The target is a bacterial nucleotidyltransferase domain-containing protein, or possibly one domain of it.

Target sequence: MTPQTAIDTAVSQVVASSHPSRIIMFGSRAQGTETADSDLDILVIERHISSKVKEMVRLRQAVGNIGMAVDIMVASEKEVEEWGSLPGTALYWAIREGKVLYEAPH

The starting design is a helical minibinder of 91 residues: MSEKEKRKKLKEKNAKYYDELQKALENKESKKKIIKKLDKWIDTLYKLAKVSKRKTKKIKRKYYKKLEKVDEKNISQEIEHIFFMVSKKLF

Co-folded model of the target and the binder:
Amino acid sequence: MTPQTAIDTAVSQVVASSHPSRIIMFGSRAQGTETADSDLDILVIERHISSKVKEMVRLRQAVGNIGMAVDIMVASEKEVEEWGSLPGTALYWAIREGKVLYEAPH
Amino acid sequence: MSEKEKRKKLKEKNAKYYDELQKALENKESKKKIIKKLDKWIDTLYKLAKVSKRKTKKIKRKYYKKLEKVDEKNISQEIEHIFFMVSKKLF
């Protein structure tokens, strides 16, 4: 499985398992500095999240084994509005420098 | 002062400390000074997130011990990692 096919699979599984408004790839793979062993880092933005830990676990399970390590961060739209402008945070960097892999229709 | 105004000022302070820390790294200031500035950034970030003082102190202790062991030339890379890990626990 190619890295791009693995990434596409992860996006498809997240979309099938939730109602994301956006999925953003960040970290080394978004910046083009990755190695073969680099994690796939994705931020999944959802309208509402009741439990971040449970949602992260649920989505990680939904992605399954795609031949690379996957690190999922989840944030609600409210959290993006509240926190997305604080420099240095993981959320800030993911939004500012990440690559949008999926955006829900308007 | 309203809660919204208090939060806005706290966000401004956090952003200021981030900038000061970035400048300290660019200027290759001492590890001690860099840790002091990181301390302020973590405190304001966790206050915004309403994380308890006890948990904040625990997290600071963990990362300061790691920083004491880091070679001076790797300190910027380790600080970047700390930014990510510390903030990731909130989201």

Its site centres on the target's L86–P87–G88–T89 loop and the helices on either side. Below, target residues are labelled as such, and all others belong to the binder. Structures and outcomes alike are computed predictions, not experimental measurements. Each round tests swaps on the incumbent, the best design so far.

## Round 1

Problem: Does A49M/E80R help or hurt?

Solution: It helps, by prediction, and becomes the incumbent. In helix 2, M49 offers a longer side chain to target W83, which alanine already touches. In helix 4, E80 has no lasting partner, whereas R80 forms a salt bridge with target E97. W41 also gains a hydrogen bond to the backbone of target P87. Either swap could account for the gain.

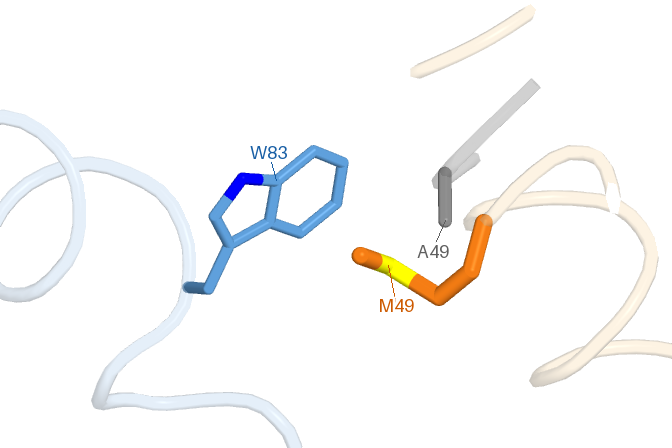
A49M beside target W83, with the old side chain gray, the new one orange and target residues blue. In every panel, a dashed line is a polar contact in that particular model; the text follows the consensus of the predictions, so the two can differ.

## Round 2

Problem: Would L48F/F91T hurt the binder's grip?

Solution: Yes, predicted binding weakens greatly, so the incumbent stays. F48 keeps leucine's contacts with target W83 and L86. At the binder's tip, F91 lies against target W83, T89 and L91, while T91 only grazes target K52 and M73. Losing that ring from a hydrophobic patch is the likelier cause.

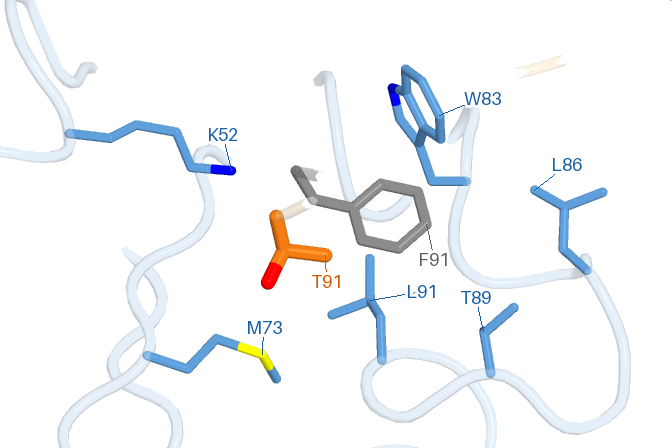
F91T with target K52, M73, W83, T89 and L91.

## Round 3

Problem: Is Y18F/L45H harmful or helpful to the complex?

Solution: Very harmful in the prediction, and it is dropped. In the incumbent, Y18 in helix 1 covers target P87 and G88, and L45 in helix 2 meets target T89. The variant cannot be placed reliably, so contacts cannot show whether the missing hydroxyl or the more polar histidine matters.

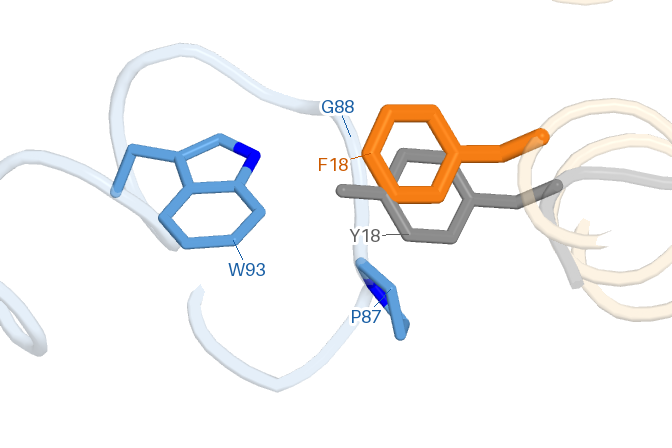
Y18F with target P87, G88 and W93.

## Round 4

Problem: How does R80E/S87T compare with the incumbent?

Solution: It is predicted to underperform and is set aside. T87, in helix 4, preserves serine's contact with target T89 and its hydrogen bond to the backbone of target A90. E80 gives up the salt bridge to target E97, which suggests that reversing the charge contributes, although threonine's extra methyl may too.

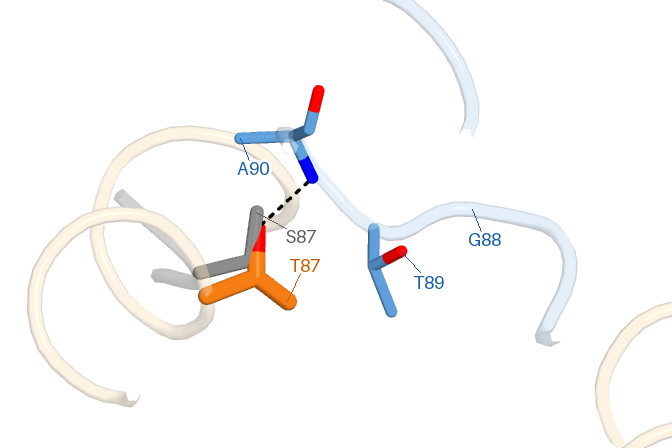
S87T with target G88, T89 and A90.

## Round 5

Problem: Might R7E/Y18A make this a weaker binder?

Solution: Yes, a far weaker one by prediction, and the incumbent remains. R7, in helix 1, pairs with target E82, which glutamate would tend to repel. Alanine removes the ring that covers target P87 and G88. Both are plausible costs, but the variant has no dependable pose to check them against.

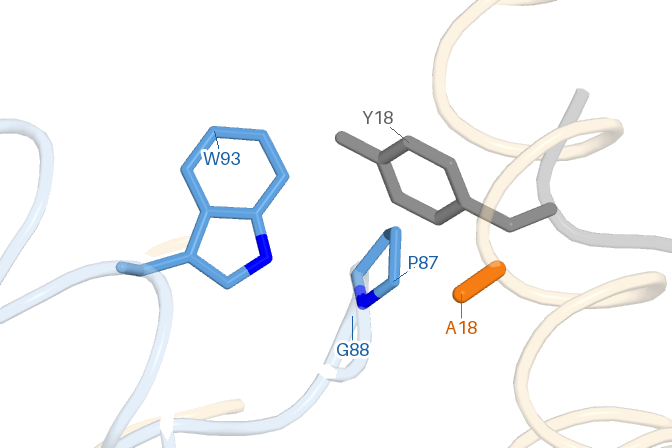
Y18A with target P87, G88 and W93.

## Round 6

Problem: What is N14V/A15T likely to do to binding?

Solution: It is expected to enhance it, and both helix 1 swaps carry forward. N14 merely brushes the target loop, whereas V14 settles against target L86, a sensible pairing of nonpolar side chains. T15 retains alanine's contact with target P87, and Y18 now reaches target W93. A closer fit around the loop may explain the joint gain.

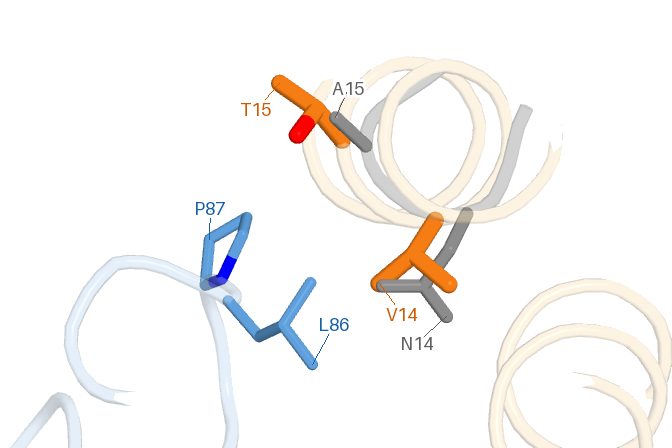
N14V/A15T with target L86 and P87.

## Round 7

Problem: Does W41L/F83S help or hurt?

Solution: It hurts predicted binding and is not kept. W41, in helix 2, donates a hydrogen bond to the backbone of target P87 and rests on target G88 and T89. Leucine has no side-chain donor and holds none of these contacts. In helix 4, S83 only skims target G88, where phenylalanine sits firmly. Both swaps seem to uncover the loop.

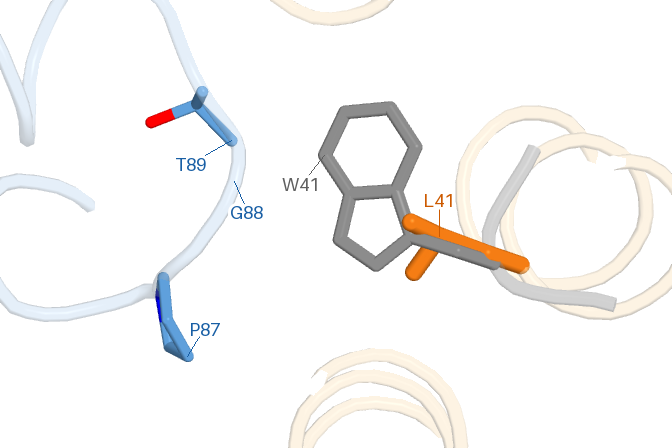
W41L with target P87, G88 and T89.

## Round 8

Problem: Would Y18Q/L45E loosen the binder's hold?

Solution: Yes, the modelled hold is much weaker, and the incumbent stands. Y18 and L45 cover target P87 through T89, but no trustworthy placement emerges for their replacements. A flexible amide and a charged carboxylate probably substitute poorly for that aromatic and nonpolar packing.

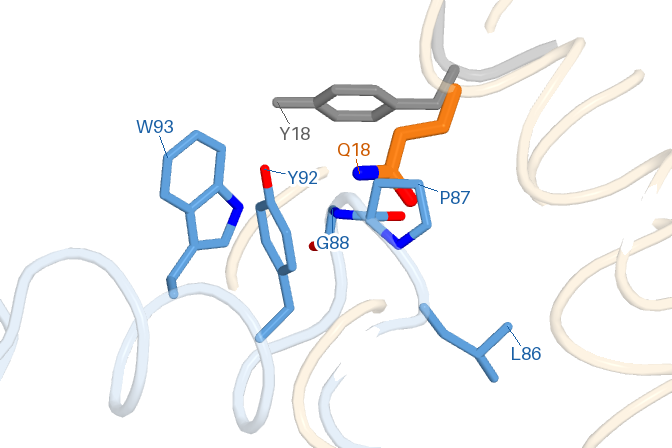
Y18Q, with the variant laid onto the earlier design's pose, beside target L86, P87, G88, Y92 and W93.

## Round 9

Problem: Is T15F/W41F harmful or helpful to the complex?

Solution: It is computed to be very harmful and is discarded. F15 still touches target P87, though with much more bulk than threonine. F41 reaches target G88 but loses target T89 and the hydrogen bond to target P87. The missing donor, crowding at position 15, or both could be responsible.

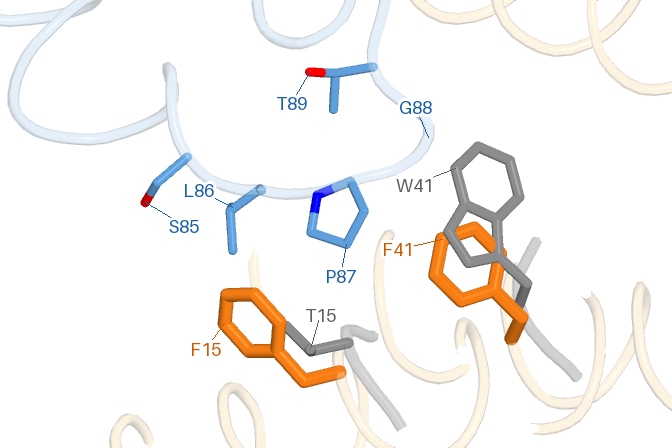
T15F/W41F with target S85 through T89.

## Round 10

Problem: How does S87Q/F91L fare against the incumbent?

Solution: It is predicted to fall far short, so neither swap stays. The longer Q87 bonds to the backbone of target G88 instead of target A90. L91 leaves phenylalanine's patch on target W83, T89 and L91, making only glancing contacts nearby. Hydrophobic character alone may be insufficient at the tip, though the shifted hydrogen bond could also matter.

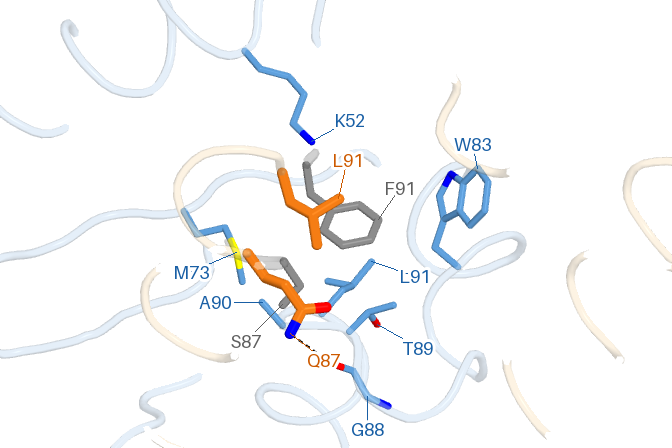
S87Q/F91L with target W83, G88, T89, A90 and L91.

## Round 11

Problem: Could V14N/R80D make this a weaker binder?

Solution: Yes, weaker as modelled, and the incumbent holds. Returning to asparagine reduces valine's packing against target L86 to a light touch. D80, short and acidic, loses both arginine's salt bridge with target E97 and its contact with target W93. A new salt bridge from K11 to target E82 apparently fails to compensate.

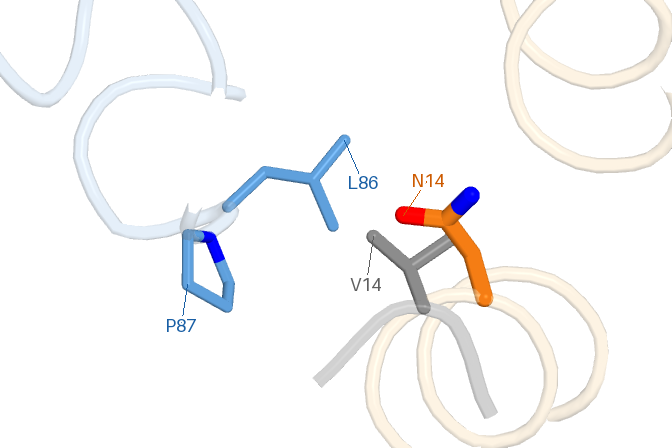
V14N with target L86 and P87.

## Round 12

Problem: What is F83I/K88M likely to do to binding?

Solution: It is expected to diminish it sharply and is passed over. I83 still meets target G88. In helix 4, M88 trades lysine's salt bridge with target D71 for nonpolar contacts with target M73 and A90. That may be a poor exchange, but W41 also loses its hydrogen bond and L45 its contact with target T89.

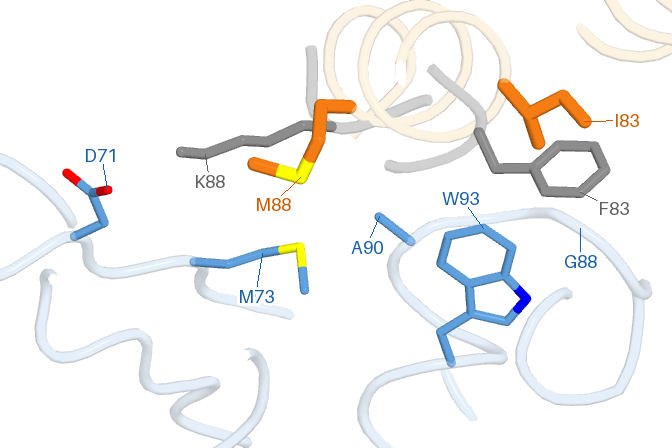
F83I/K88M with target D71, M73, G88, A90 and W93.

## Round 13

Problem: Does R7L/F91D help or hurt?

Solution: It hurts badly in the prediction, leaving the incumbent in place. L7 loses arginine's salt bridge with target E82 and its packing against target W83. D91 abandons the ring's contacts with target W83, T89 and L91. Neither finds a stable partner, plausibly because one removes a useful charge and the other brings charge to a hydrophobic patch.

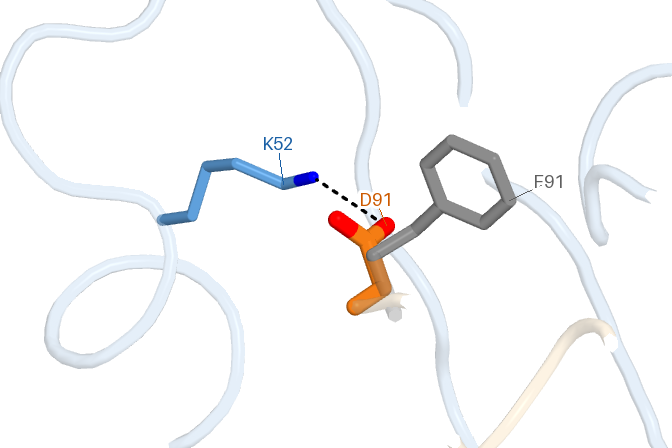
F91D near target K52, with the old binder laid onto the new pose.

## Round 14

Problem: Would L45R/M49Y hurt the binder's grip?

Solution: Yes, the predicted grip weakens severely, and the pair is rejected. L45 and M49 present nonpolar surfaces from helix 2 to target T89 and W83, respectively. Burying arginine or fitting a rigid tyrosine there may be costly, but the variant's placement is too uncertain to tell.

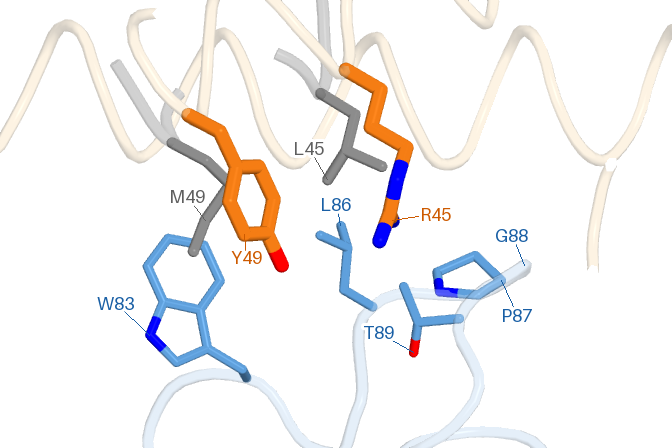
L45R/M49Y with target W83 and L86 through T89.

## Round 15

Problem: Is W41Y/M49V harmful or helpful to the complex?

Solution: Neither; it is predicted to be roughly neutral, and the incumbent is retained. Y41 loses contact with target T89 but keeps target G88 and the hydrogen bond to target P87. V49 still touches target W83. Tyrosine's hydroxyl seems able to stand in for tryptophan's NH, a donor that leucine and phenylalanine lack.

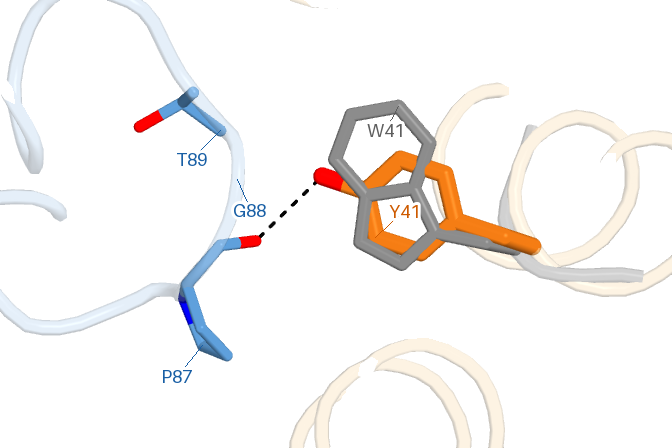
W41Y with target P87, G88 and T89.

## Round 16

Problem: How does K11R/T15L compare with the incumbent?

Solution: It is computed to underperform by a wide margin and goes no further. In helix 1, R11 keeps lysine's hydrogen bond to the backbone of target E82 but loses target W83. L15 still meets target P87, while W41's bond to that residue disappears. As in round 9, bulk at position 15 may disturb the fit, though neither round isolates it.

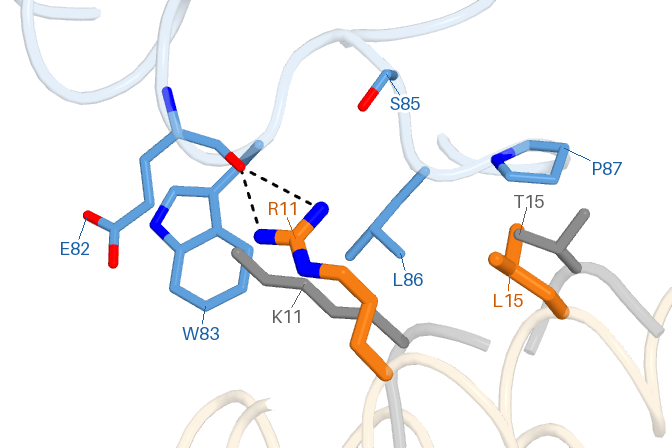
K11R/T15L with target E82, W83, S85, L86 and P87.

## Round 17

Problem: Might W41Y/F83M make this a weaker binder?

Solution: No, it is in fact predicted to be stronger, and it becomes the incumbent. Y41 preserves the hydrogen bond to target P87. Flexible M83 keeps phenylalanine's contact with target G88 and adds target W93. Since W41Y also appears in the neutral round 15, methionine is the likelier contributor, but neither swap is tested alone.

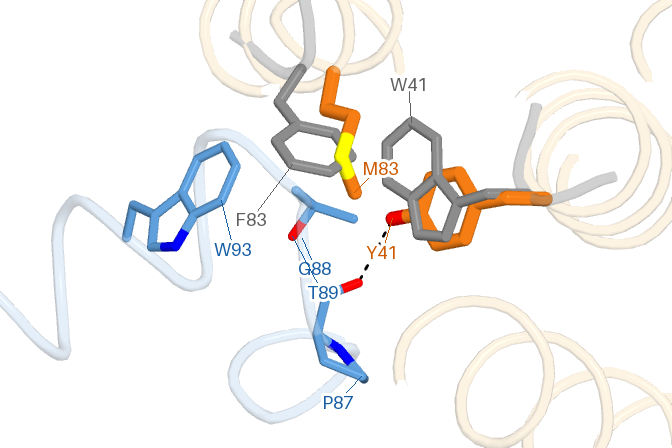
W41Y/F83M with target P87, G88, T89 and W93.

## Round 18

Problem: What is Y18A/F91Q likely to do to binding?

Solution: It is expected to diminish it greatly, so the incumbent stays. A18 touches target P87 but no longer reaches target G88. Q91 leaves target W83, T89 and L91, lying instead against target K52 and M73 and bonding to the backbone of target V74. These contacts seem a poor return for two aromatic rings.

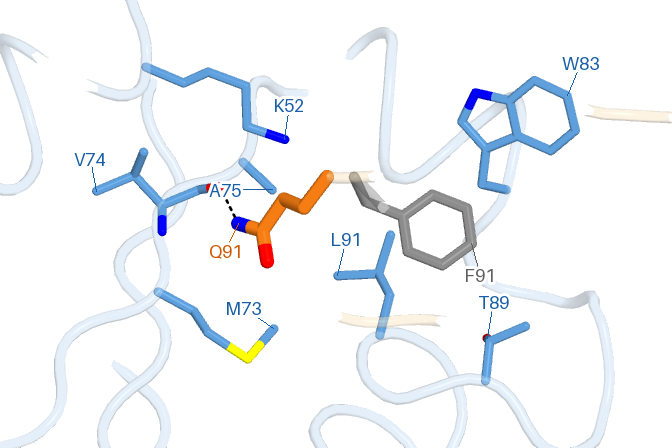
F91Q with target K52, M73, V74, W83, T89 and L91.

## What this target wants

The best design comes from round 17. It carries N14V/A15T/W41Y/A49M/E80R/F83M and is predicted to bind far better than the start, with a confidently modelled interface.

Final sequence: MSEKEKRKKLKEKVTKYYDELQKALENKESKKKIIKKLDKYIDTLYKLMKVSKRKTKKIKRKYYKKLEKVDEKNISQEIRHIMFMVSKKLF

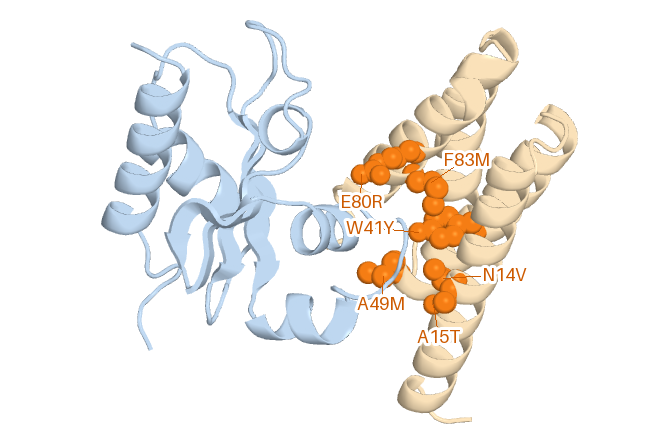
The whole final complex, with the target pale blue, the binder pale orange and side chains that differ from the start as orange spheres.

Because swaps come in pairs, preferences at single positions are inferences. The predictions favor close cover of the target's L86–T89 loop: compact V14 and T15, tyrosine at 18, leucine at 45, and an aromatic hydrogen-bond donor, tyrosine or tryptophan, at 41. Beside the loop, they favor hydrophobic side chains, with L48, M49 and F91 around target W83, and M83 and F84 against target W93.

Positive charges complete the interface: R7 and K11 pair with target E82, R80 with target E97, and K88 with target D71. Small, polar S87 bonds to the backbone of target A90.

The predictions argue against replacing Y18 or F91, adding bulk at 15, dropping the donor at 41, placing polar or charged side chains at 45, and removing the positive charge at 7, 80 or 88.